The site on this target, a STAS-like domain-containing protein from Bacillales, mixes hydrophobic helix side chains with a β-strand and several lysines. A binder has to cover the nonpolar surface while accommodating the charges and backbone groups beside it.

Target sequence: MDGRLLIVKDEVDSISFNRDGDVIFDLIFSAFKRNEKVIVSFEDIYAVNTSFVNSAFIELLEFFSFEEIMKNLKFINSTKQINSTIIKRFKTEVAEKEKLQTT

Starting nanobody (VHH): EVQLVESGGGLVQPGGSLRLSCAASGRTSSIYGMAWFRQAPGQEREFVAGIIGSGGITLYADSVRGRFTNSRDNSKNTLYLQMNSLRAEDTAVYYCAADTDEGGFFIEGPDAYDYWGQGTLVTVSS

Modelled complex:
């Protein structure tokens, strides 16, 4: 299988706790270490908060470049709210990391 | 560099069938996923169907699920869209798109795809 399908609603019961994002992060991290791509499905999920997005996806920037993440992480069954939240958090965090490196 | 060429468009009656092909050439080994989009006059491009990886994951827009079948022949670097039970609302220019290492995050959005064909017109009319 060229990519691993990860259905968020099947892996966590809620997104009320930061550990829900940590579960998703661990699955993605393990797949990336095996040189596998991950396709994340937000089936039956219509919004996410920034705490979940940070724990699940943004923390990947501590271990992989933004280019590597964009290449290997894809999303399906998403909403405009979810897409906007993910994009804003990645762009903000990448900009902050580059700012700290140049100052 | 990847080039995509669509074919198979044409005029068909409602309830009819049509098969679209998209031939990929160039650095085709870098293609991770391929998709069909369509655009009716005055409308935004709309996701129709996609195949990701070596063909293990297929996606369909709700409006075409059960009527259209997307398939990929990796040996020929060709994407196919079998369209059955065609309706007037399926009339559009159909575009083939390819996702390589330069694509975006969201597979059902056009931003995920780096390369696009010129399109092939499908007209469903009595």
């Amino acid at each position: 299988m060229d990519g691993r399908l990860l259905i968020v609603k099947d892996e966590v019961d809620s997104i009320s706790f930061n550990r829900d994002g940590d579960v998703i992060f661990d699955l993605i991290f393990s797949a990336f270490k095996r040189n596998e791509k991950v396709i994340v499905s937000f089936e039956d999920i219509y919004a996410v908060n920034t705490s979940f997005v940070n724990s699940a996806f943004i923390e990947l920037l501590e271990f992989f470049s933004f280019e590597e993440i964009m290449k290997n992480l894809k999303f399906i069954n998403s909403t405009k709210q979810i897409n906007s939240t993910i994009i804003k958090r990645f762009k903000t965090e990448v900009a902050e990391k580059e700012k700290l490196q140049t100052t | 560099e990847v080039q995509l060429v669509e074919s198979g468009g044409g005029l068909v009656q409602p309830g009819g069938s049509l098969r679209l092909s998209c031939a990929a050439s160039g650095r085709t080994s870098s293609i991770y996923g391929m998709a069909w989009f369509r655009q009716a006059p005055g409308q935004e491009r709309e996701f129709v169907a996609g195949i990701i990886g070596s063909g293990g994951i297929t996606l369909y827009a709700d409006s075409v699920r059960g009527r259209f079948t997307n398939s990929r022949d990796n040996s020929k670097n060709t994407l196919y869209l079998q369209m059955n039970s065609l309706r007037a609302e399926d009339t559009a220019v159909y575009y083939c798109a390819a996702d390589t290492d330069e694509g975006g995050f969201f597979i059902e959005g056009p931003d995920a795809y780096d390369y696009w064909g010129q399109g092939t017109l499908v007209t469903v009319s009595s």

All structures and binding effects here were predicted by computation, and none was measured. Numbering runs sequentially along each chain, without an antibody scheme. Each round made replacements in the binder and was compared with the running best.

## Round 1: position 107

Ile107Val shortened a CDR3 residue that lay against target Lys74 and Ile76 and formed a backbone hydrogen bond with Phe75. The replacement was computed to be favorable and became the running best. Valine kept the backbone bond and the Ile76 contact but no longer packed on Lys74. A smaller β-branched residue may fit this strand pairing more easily.

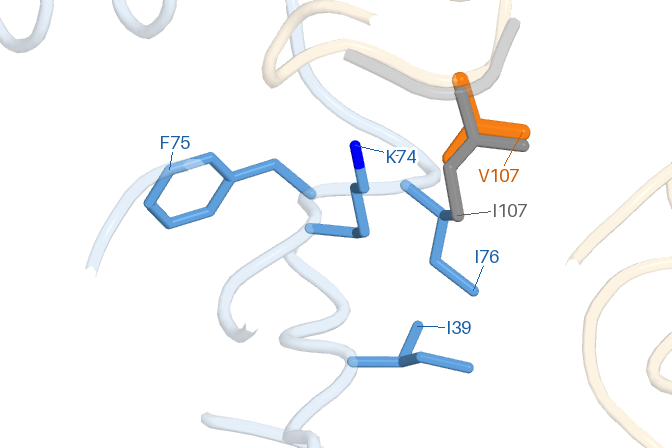
Ile107Val beside target Lys74, Phe75 and Ile76, with the old side chain gray, the new one orange and target residues blue. In every panel, a dashed line is a polar contact in that particular model; the text follows the consensus of the predictions, so the two can differ.

## Round 2: positions 32 and 104

Tyr32Val in CDR1 accompanied Gly104Ala in CDR3. The tyrosine had rested on target Lys37 and Ile39, and the glycine backbone had hydrogen-bonded to Lys74. The pair was computed to be strongly unfavorable and was dropped. No reliable binding mode emerged, and either lost ring packing or a restricted loop could have been responsible.

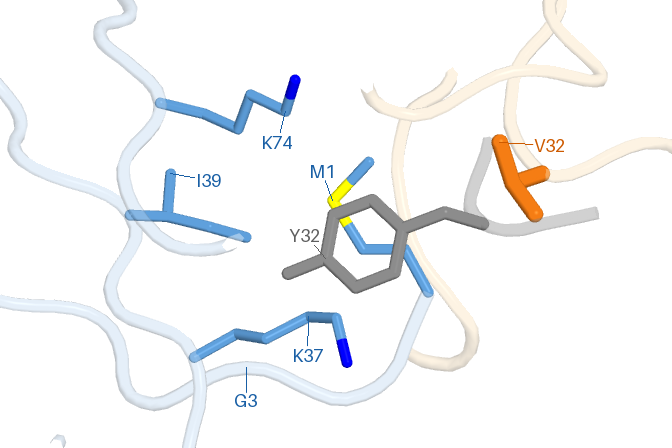
Tyr32Val near target Lys37, Ile39 and Lys74.

## Round 3: position 101

Asp101Gly removed a CDR3 side chain that formed a salt bridge with target Lys37 and touched Lys71. This was computed to be strongly favorable and was carried forward. Glycine only grazed Lys71, so the contacts did not explain the gain. Extra backbone freedom may have outweighed the salt bridge.

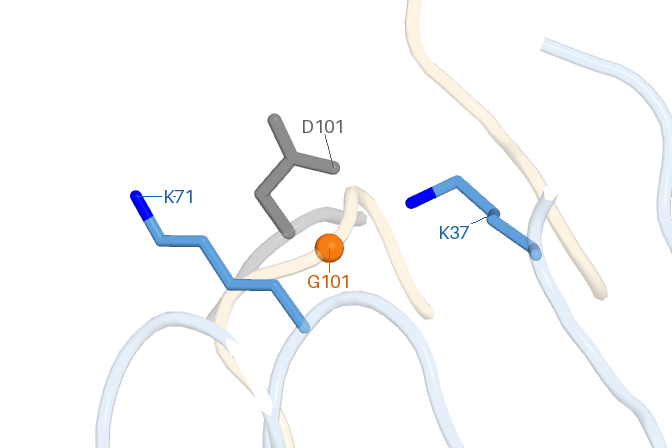
Asp101Gly with target Lys37 and Lys71.

## Round 4: position 54

Ser54Gln lengthened a CDR2 residue that hydrogen-bonded to target Asp2. It was computed to be roughly neutral, and serine stayed. Glutamine hardly reached Asp2, while binder Val107 picked up contact with target Lys74. The serine's bond probably contributed little.

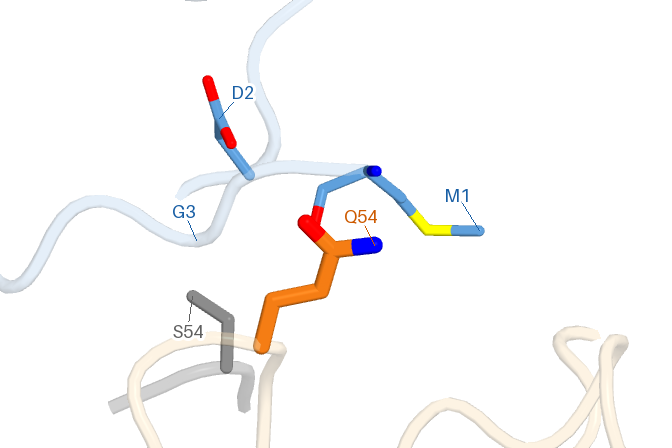
Ser54Gln beside target Met1, Asp2 and Gly3.

## Round 5: positions 32, 103 and 105

Tyr32Arg, Gly103Leu and Phe105Leu came together. Tyr32 had touched target Lys37, and the Gly103 backbone had bonded to Lys74. Phe105 had paired its backbone with target Phe75 and filled a pocket of Phe66, Ile69, Met70, Leu73, Phe75, Ile87 and Phe90.

Computed to be strongly unfavorable, the set was discarded. It gave no dependable pose. Leucine may have underfilled the pocket, but its effect could not be separated from the others.

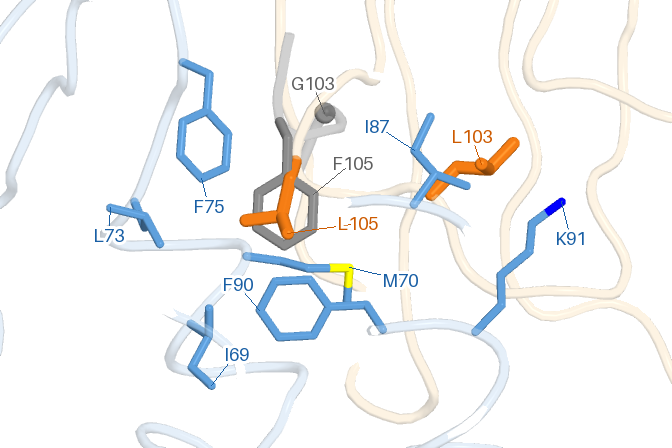
Phe105Leu and Gly103Leu near target Met70, Leu73, Phe75 and Phe90.

## Round 6: positions 33, 108 and 109

This round combined Gly33Ala, Glu108Asn and Gly109Glu. Neither glycine had a lasting target contact, while Glu108 hydrogen-bonded to the backbone of target Asn77. The combination was computed to be favorable and became the running best.

Asn108 bonded to the target's Ser78 backbone and to Asn83, Glu109 also bonded to Asn83, and Ala33 made no stable contact. The new polar network plausibly helped, although no replacement was tested alone.

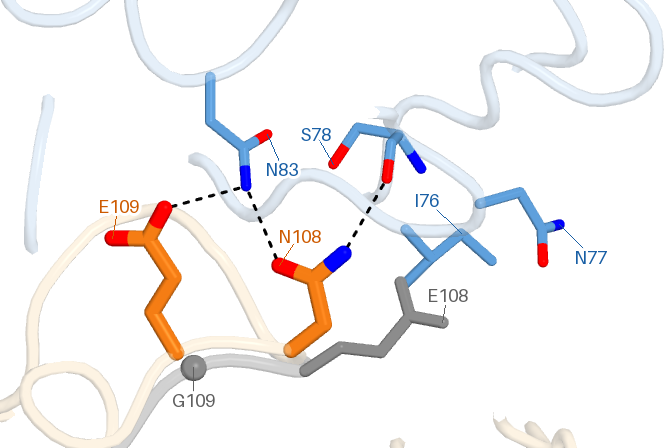
Glu108Asn and Gly109Glu with target Asn77, Ser78 and Asn83.

## Round 7: positions 99, 106 and 109

Asp99Gln, Phe106Ser and Glu109His all fell in CDR3. Asp99 had formed a salt bridge with target Lys74, Phe106 had covered Phe75, Asn83, Ile86 and Ile87, and Glu109 had bonded to Asn83. Together they were computed to be strongly unfavorable and were not kept.

The pose moved. Gln99 hydrogen-bonded to Lys74, but Ser106 and His109 only brushed the target. Binder Asn108 lost its hydrogen bonds, and Tyr32 left target Ile39. Losing aromatic packing and polar anchors at once probably loosened the loop.

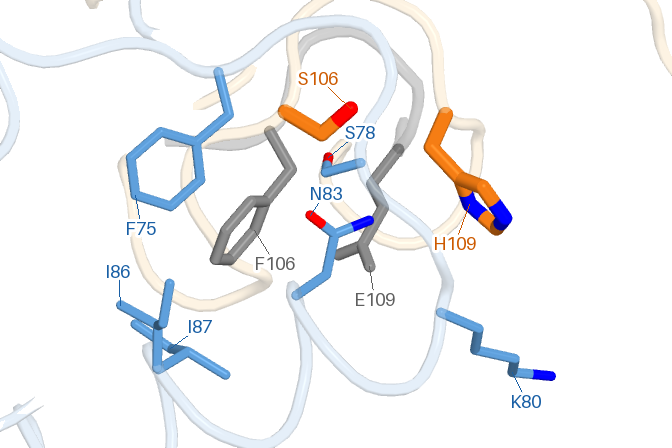
Phe106Ser and Glu109His near target Phe75, Asn83, Ile86 and Ile87.

## Round 8: positions 52, 59 and 105

Ile52Gly and Leu59Phe in CDR2 joined Phe105Arg. Ile52 had lain on target Ile39 and Lys74, Leu59 on Ile76, and Phe105 in the hydrophobic pocket. The result was computed to be strongly unfavorable, leaving the running best unchanged.

Gly52 scarcely touched target Met1, and Phe59 contacted Met1 and Ile76. Arg105 kept the backbone pairing and bonded to the Met70 backbone, but lost most pocket contacts and sat near the like-charged Lys74. Elsewhere the binder gained contacts with Met1, while its Gly103 lost the bond to Lys74. The poorly filled pocket and charge repulsion were likely contributors.

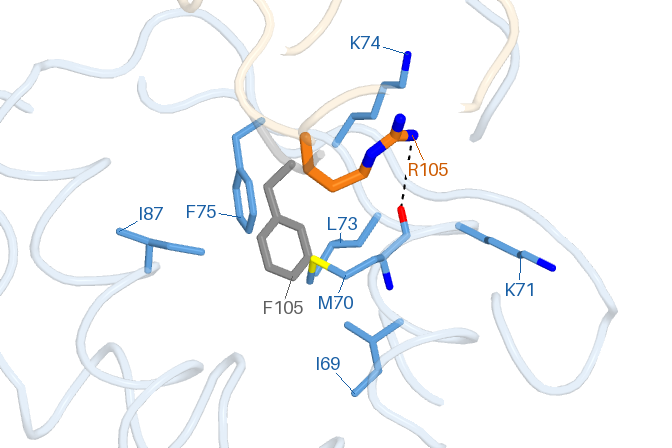
Phe105Arg with target Met70, Lys74 and Phe75.

## Round 9: position 32

Tyr32Pro replaced the ring that leaned on target Lys37 and Ile39. On its own, it was computed to be strongly unfavorable, so tyrosine remained. Proline made no persistent contact, and binder Ile52 lost touch with target Lys74. The tyrosine may support neighboring packing, though proline could also have distorted CDR1.

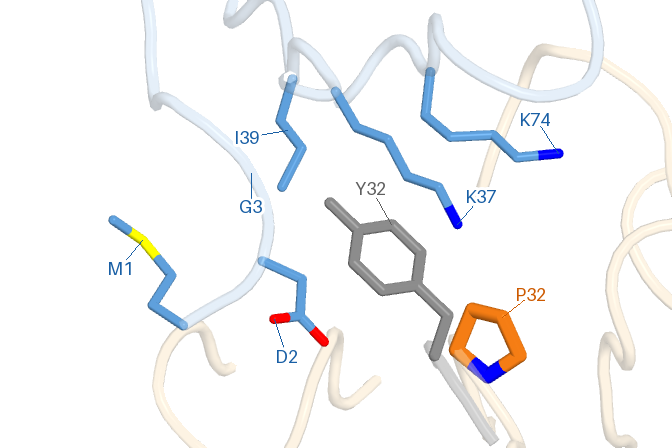
Tyr32Pro near target Lys37, Ile39 and Lys74.

## Round 10: position 52

Ile52Val trimmed a side chain that contacted target Ile39 and Lys74. The effect was computed to be about neutral, and isoleucine was retained. Valine still reached Ile39, suggesting that the extra contact with Lys74 was dispensable.

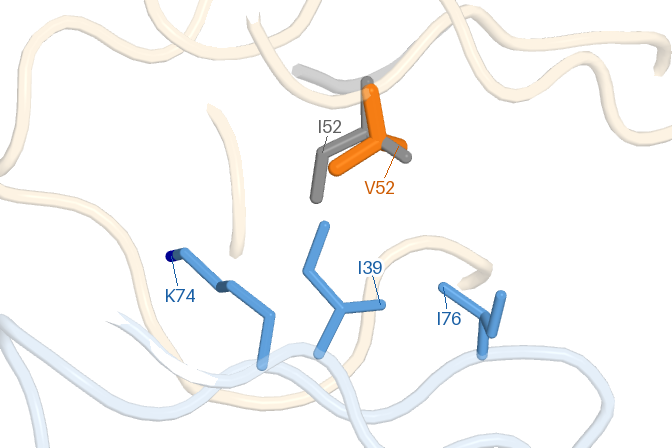
Ile52Val with target Ile39, Lys74 and Ile76.

## Round 11: position 105

Phe105Trp enlarged the ring in the target's hydrophobic pocket. This single replacement was computed to be strongly unfavorable and was set aside. Tryptophan kept the backbone pairing and touched target Phe66, Met70, Phe75, Ile86 and Phe90, but lost Ile69, Leu73 and Ile87. The indole was probably too bulky to seat as phenylalanine had.

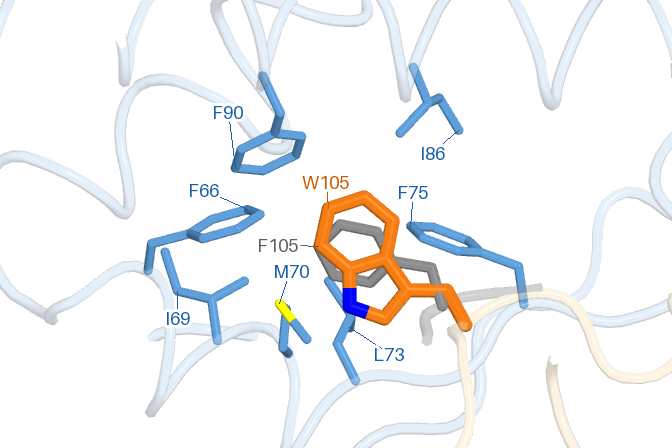
Phe105Trp among target Phe66, Ile69, Met70, Leu73, Phe75, Ile86 and Phe90.

## Round 12: positions 54 and 105

Ser54Asp and Phe105His altered the hydrogen-bond partner of target Asp2 and the pocket-filling ring. The pair, computed to be strongly unfavorable, was not adopted. Its placement on the target was uncertain. Histidine may have been too polar for the pocket, and aspartate may have repelled Asp2.

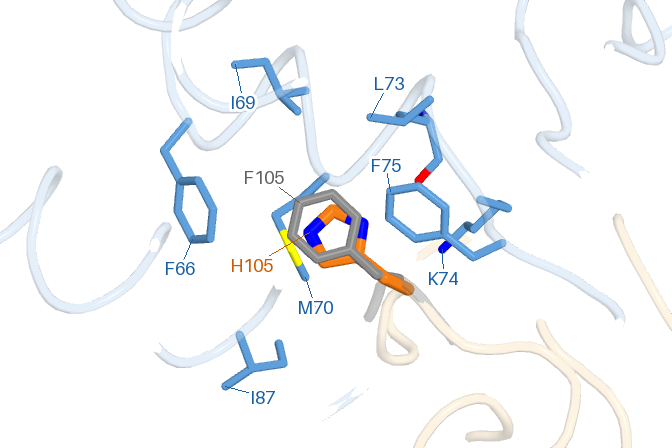
Phe105His near target Phe66, Met70, Leu73 and Phe75.

## Round 13: positions 54, 104 and 105

Ser54Asp was next combined with Gly104Pro and Phe105Ser. The old residues had bonded to target Asp2, bonded to Lys74 and occupied the pocket, respectively. This set was computed to be strongly unfavorable and was dropped. No convincing complex was predicted. Serine could hardly fill the pocket and proline restricts the backbone, but their shares of the loss were unknown.

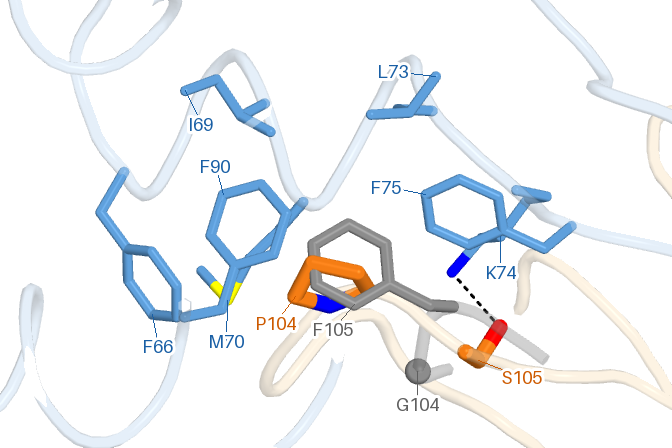
Phe105Ser and Gly104Pro near target Met70, Lys74, Phe75 and Phe90.

## Round 14: positions 55 and 112

Gly55Glu in CDR2 and Ala112Gly in CDR3 changed residues with no regular target contact. The pair was computed to be favorable and became the running best. Neither new residue engaged the target, so the contacts offered no explanation. Loop conformation or overall charge may have mattered.

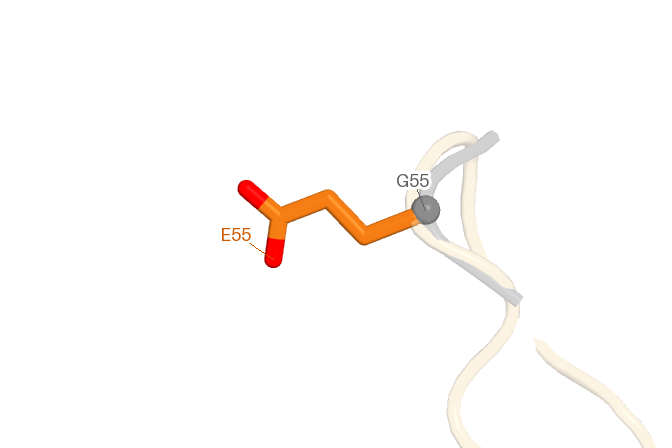
Gly55Glu, with no target residue close enough to be drawn.

## Round 15: positions 54 and 104

Ser54Tyr and Gly104Trp introduced large aromatics. Ser54 by then only skimmed target Met1 and Asp2, while the Gly104 backbone still bonded to Lys74. The replacements were computed to be unfavorable and were not carried forward.

Tyr54 made little contact. Trp104 kept the backbone bond and added packing on target Met70, Ile87 and Lys91. The contacts did not account for the decline, though giving up glycine may have strained the loop.

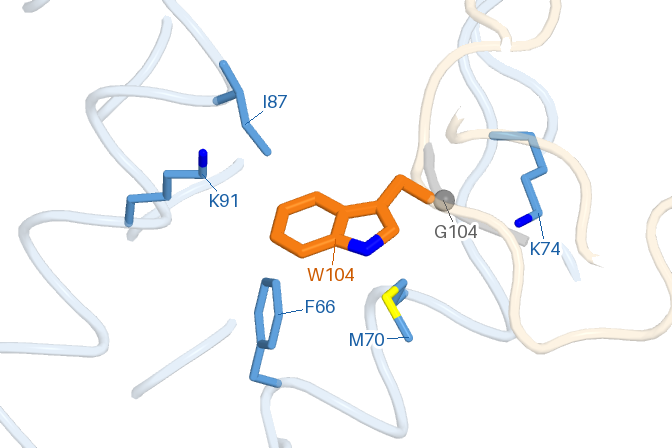
Gly104Trp with target Met70, Lys74, Ile87 and Lys91.

## Round 16: position 106

Phe106Tyr added a hydroxyl to the ring lying on target Phe75, Asn83, Ile86 and Ile87. It was computed to be strongly unfavorable, and phenylalanine stayed. Tyrosine hydrogen-bonded to the backbone of Asn83 and Ile87 but lost Ile86. Those bonds probably failed to repay the cost of burying the hydroxyl and disturbing the packing.

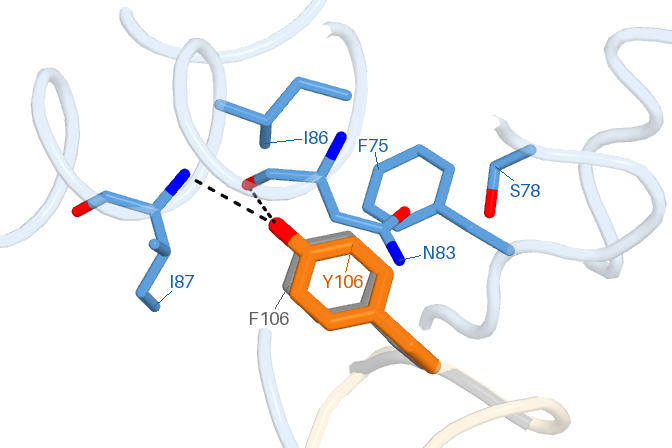
Phe106Tyr with target Phe75, Asn83, Ile86 and Ile87.

## Round 17: positions 53, 104 and 105

Gly53Leu, Gly104Asp and Phe105Arg were made together. Gly53 had lightly touched target Ile39, Gly104 had bonded to Lys74, and Phe105 had filled the pocket. The set was computed to be strongly unfavorable and was discarded. No trustworthy pose was found. Charge in and beside the nonpolar pocket was a plausible cause, though it was not isolated.

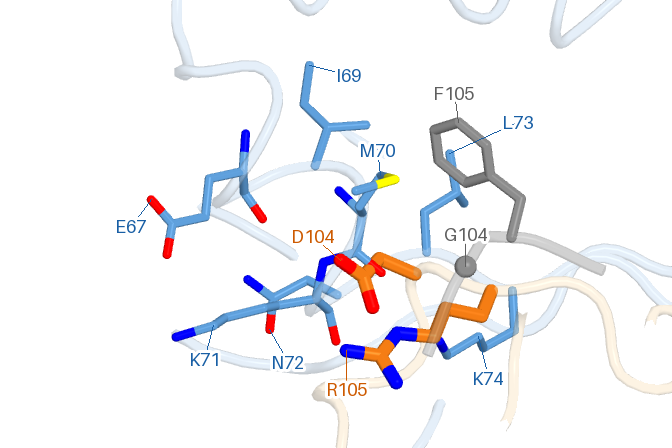
Phe105Arg and Gly104Asp, with the variant laid onto the earlier design's pose, near target Met70, Lys71, Leu73 and Lys74.

## The resulting design

The overall best came from round 14 and carried Gly33Ala, Gly55Glu, Asp101Gly, Ile107Val, Glu108Asn, Gly109Glu and Ala112Gly. Relative to the start it was computed to be strongly favorable, and its interface was predicted with confidence.

Final sequence: EVQLVESGGGLVQPGGSLRLSCAASGRTSSIYAMAWFRQAPGQEREFVAGIIGSEGITLYADSVRGRFTNSRDNSKNTLYLQMNSLRAEDTAVYYCAADTGEGGFFVNEPDGYDYWGQGTLVTVSS

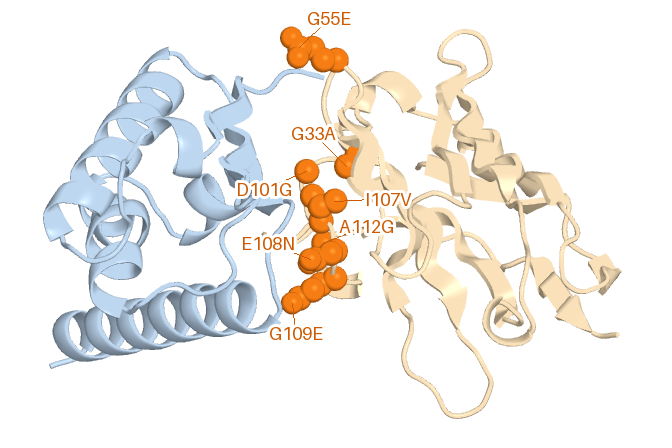
The whole final complex, with the target pale blue, the binder pale orange and side chains that differ from the start as orange spheres.

## What the predictions favor

The predictions favored a CDR3 that paired its backbone with target Phe75, placing binder Phe105 in the hydrophobic pocket and Phe106 against target Ile86 and Ile87. Even the close analogues Trp105 and Tyr106 fared badly. Valine was preferred to isoleucine at binder position 107, and Asn108 and Glu109 supplied polar partners for target Ser78 and Asn83.

Glycine was favored over aspartate at binder position 101. Gly103 and Gly104 bonded to target Lys74 through their backbones and appeared worth keeping, although they were only ever replaced alongside other residues. Binder Asp99 and Glu102 formed salt bridges with target Lys74 and Lys71, neither tested alone.

Outside CDR3, the predictions favored keeping binder Tyr32 against target Lys37 and Ile39, while position 52 tolerated valine and position 54 glutamine. They argued against proline at 32, against resizing or adding polarity to the phenylalanines at 105 and 106, and against judging a replacement by added contacts alone.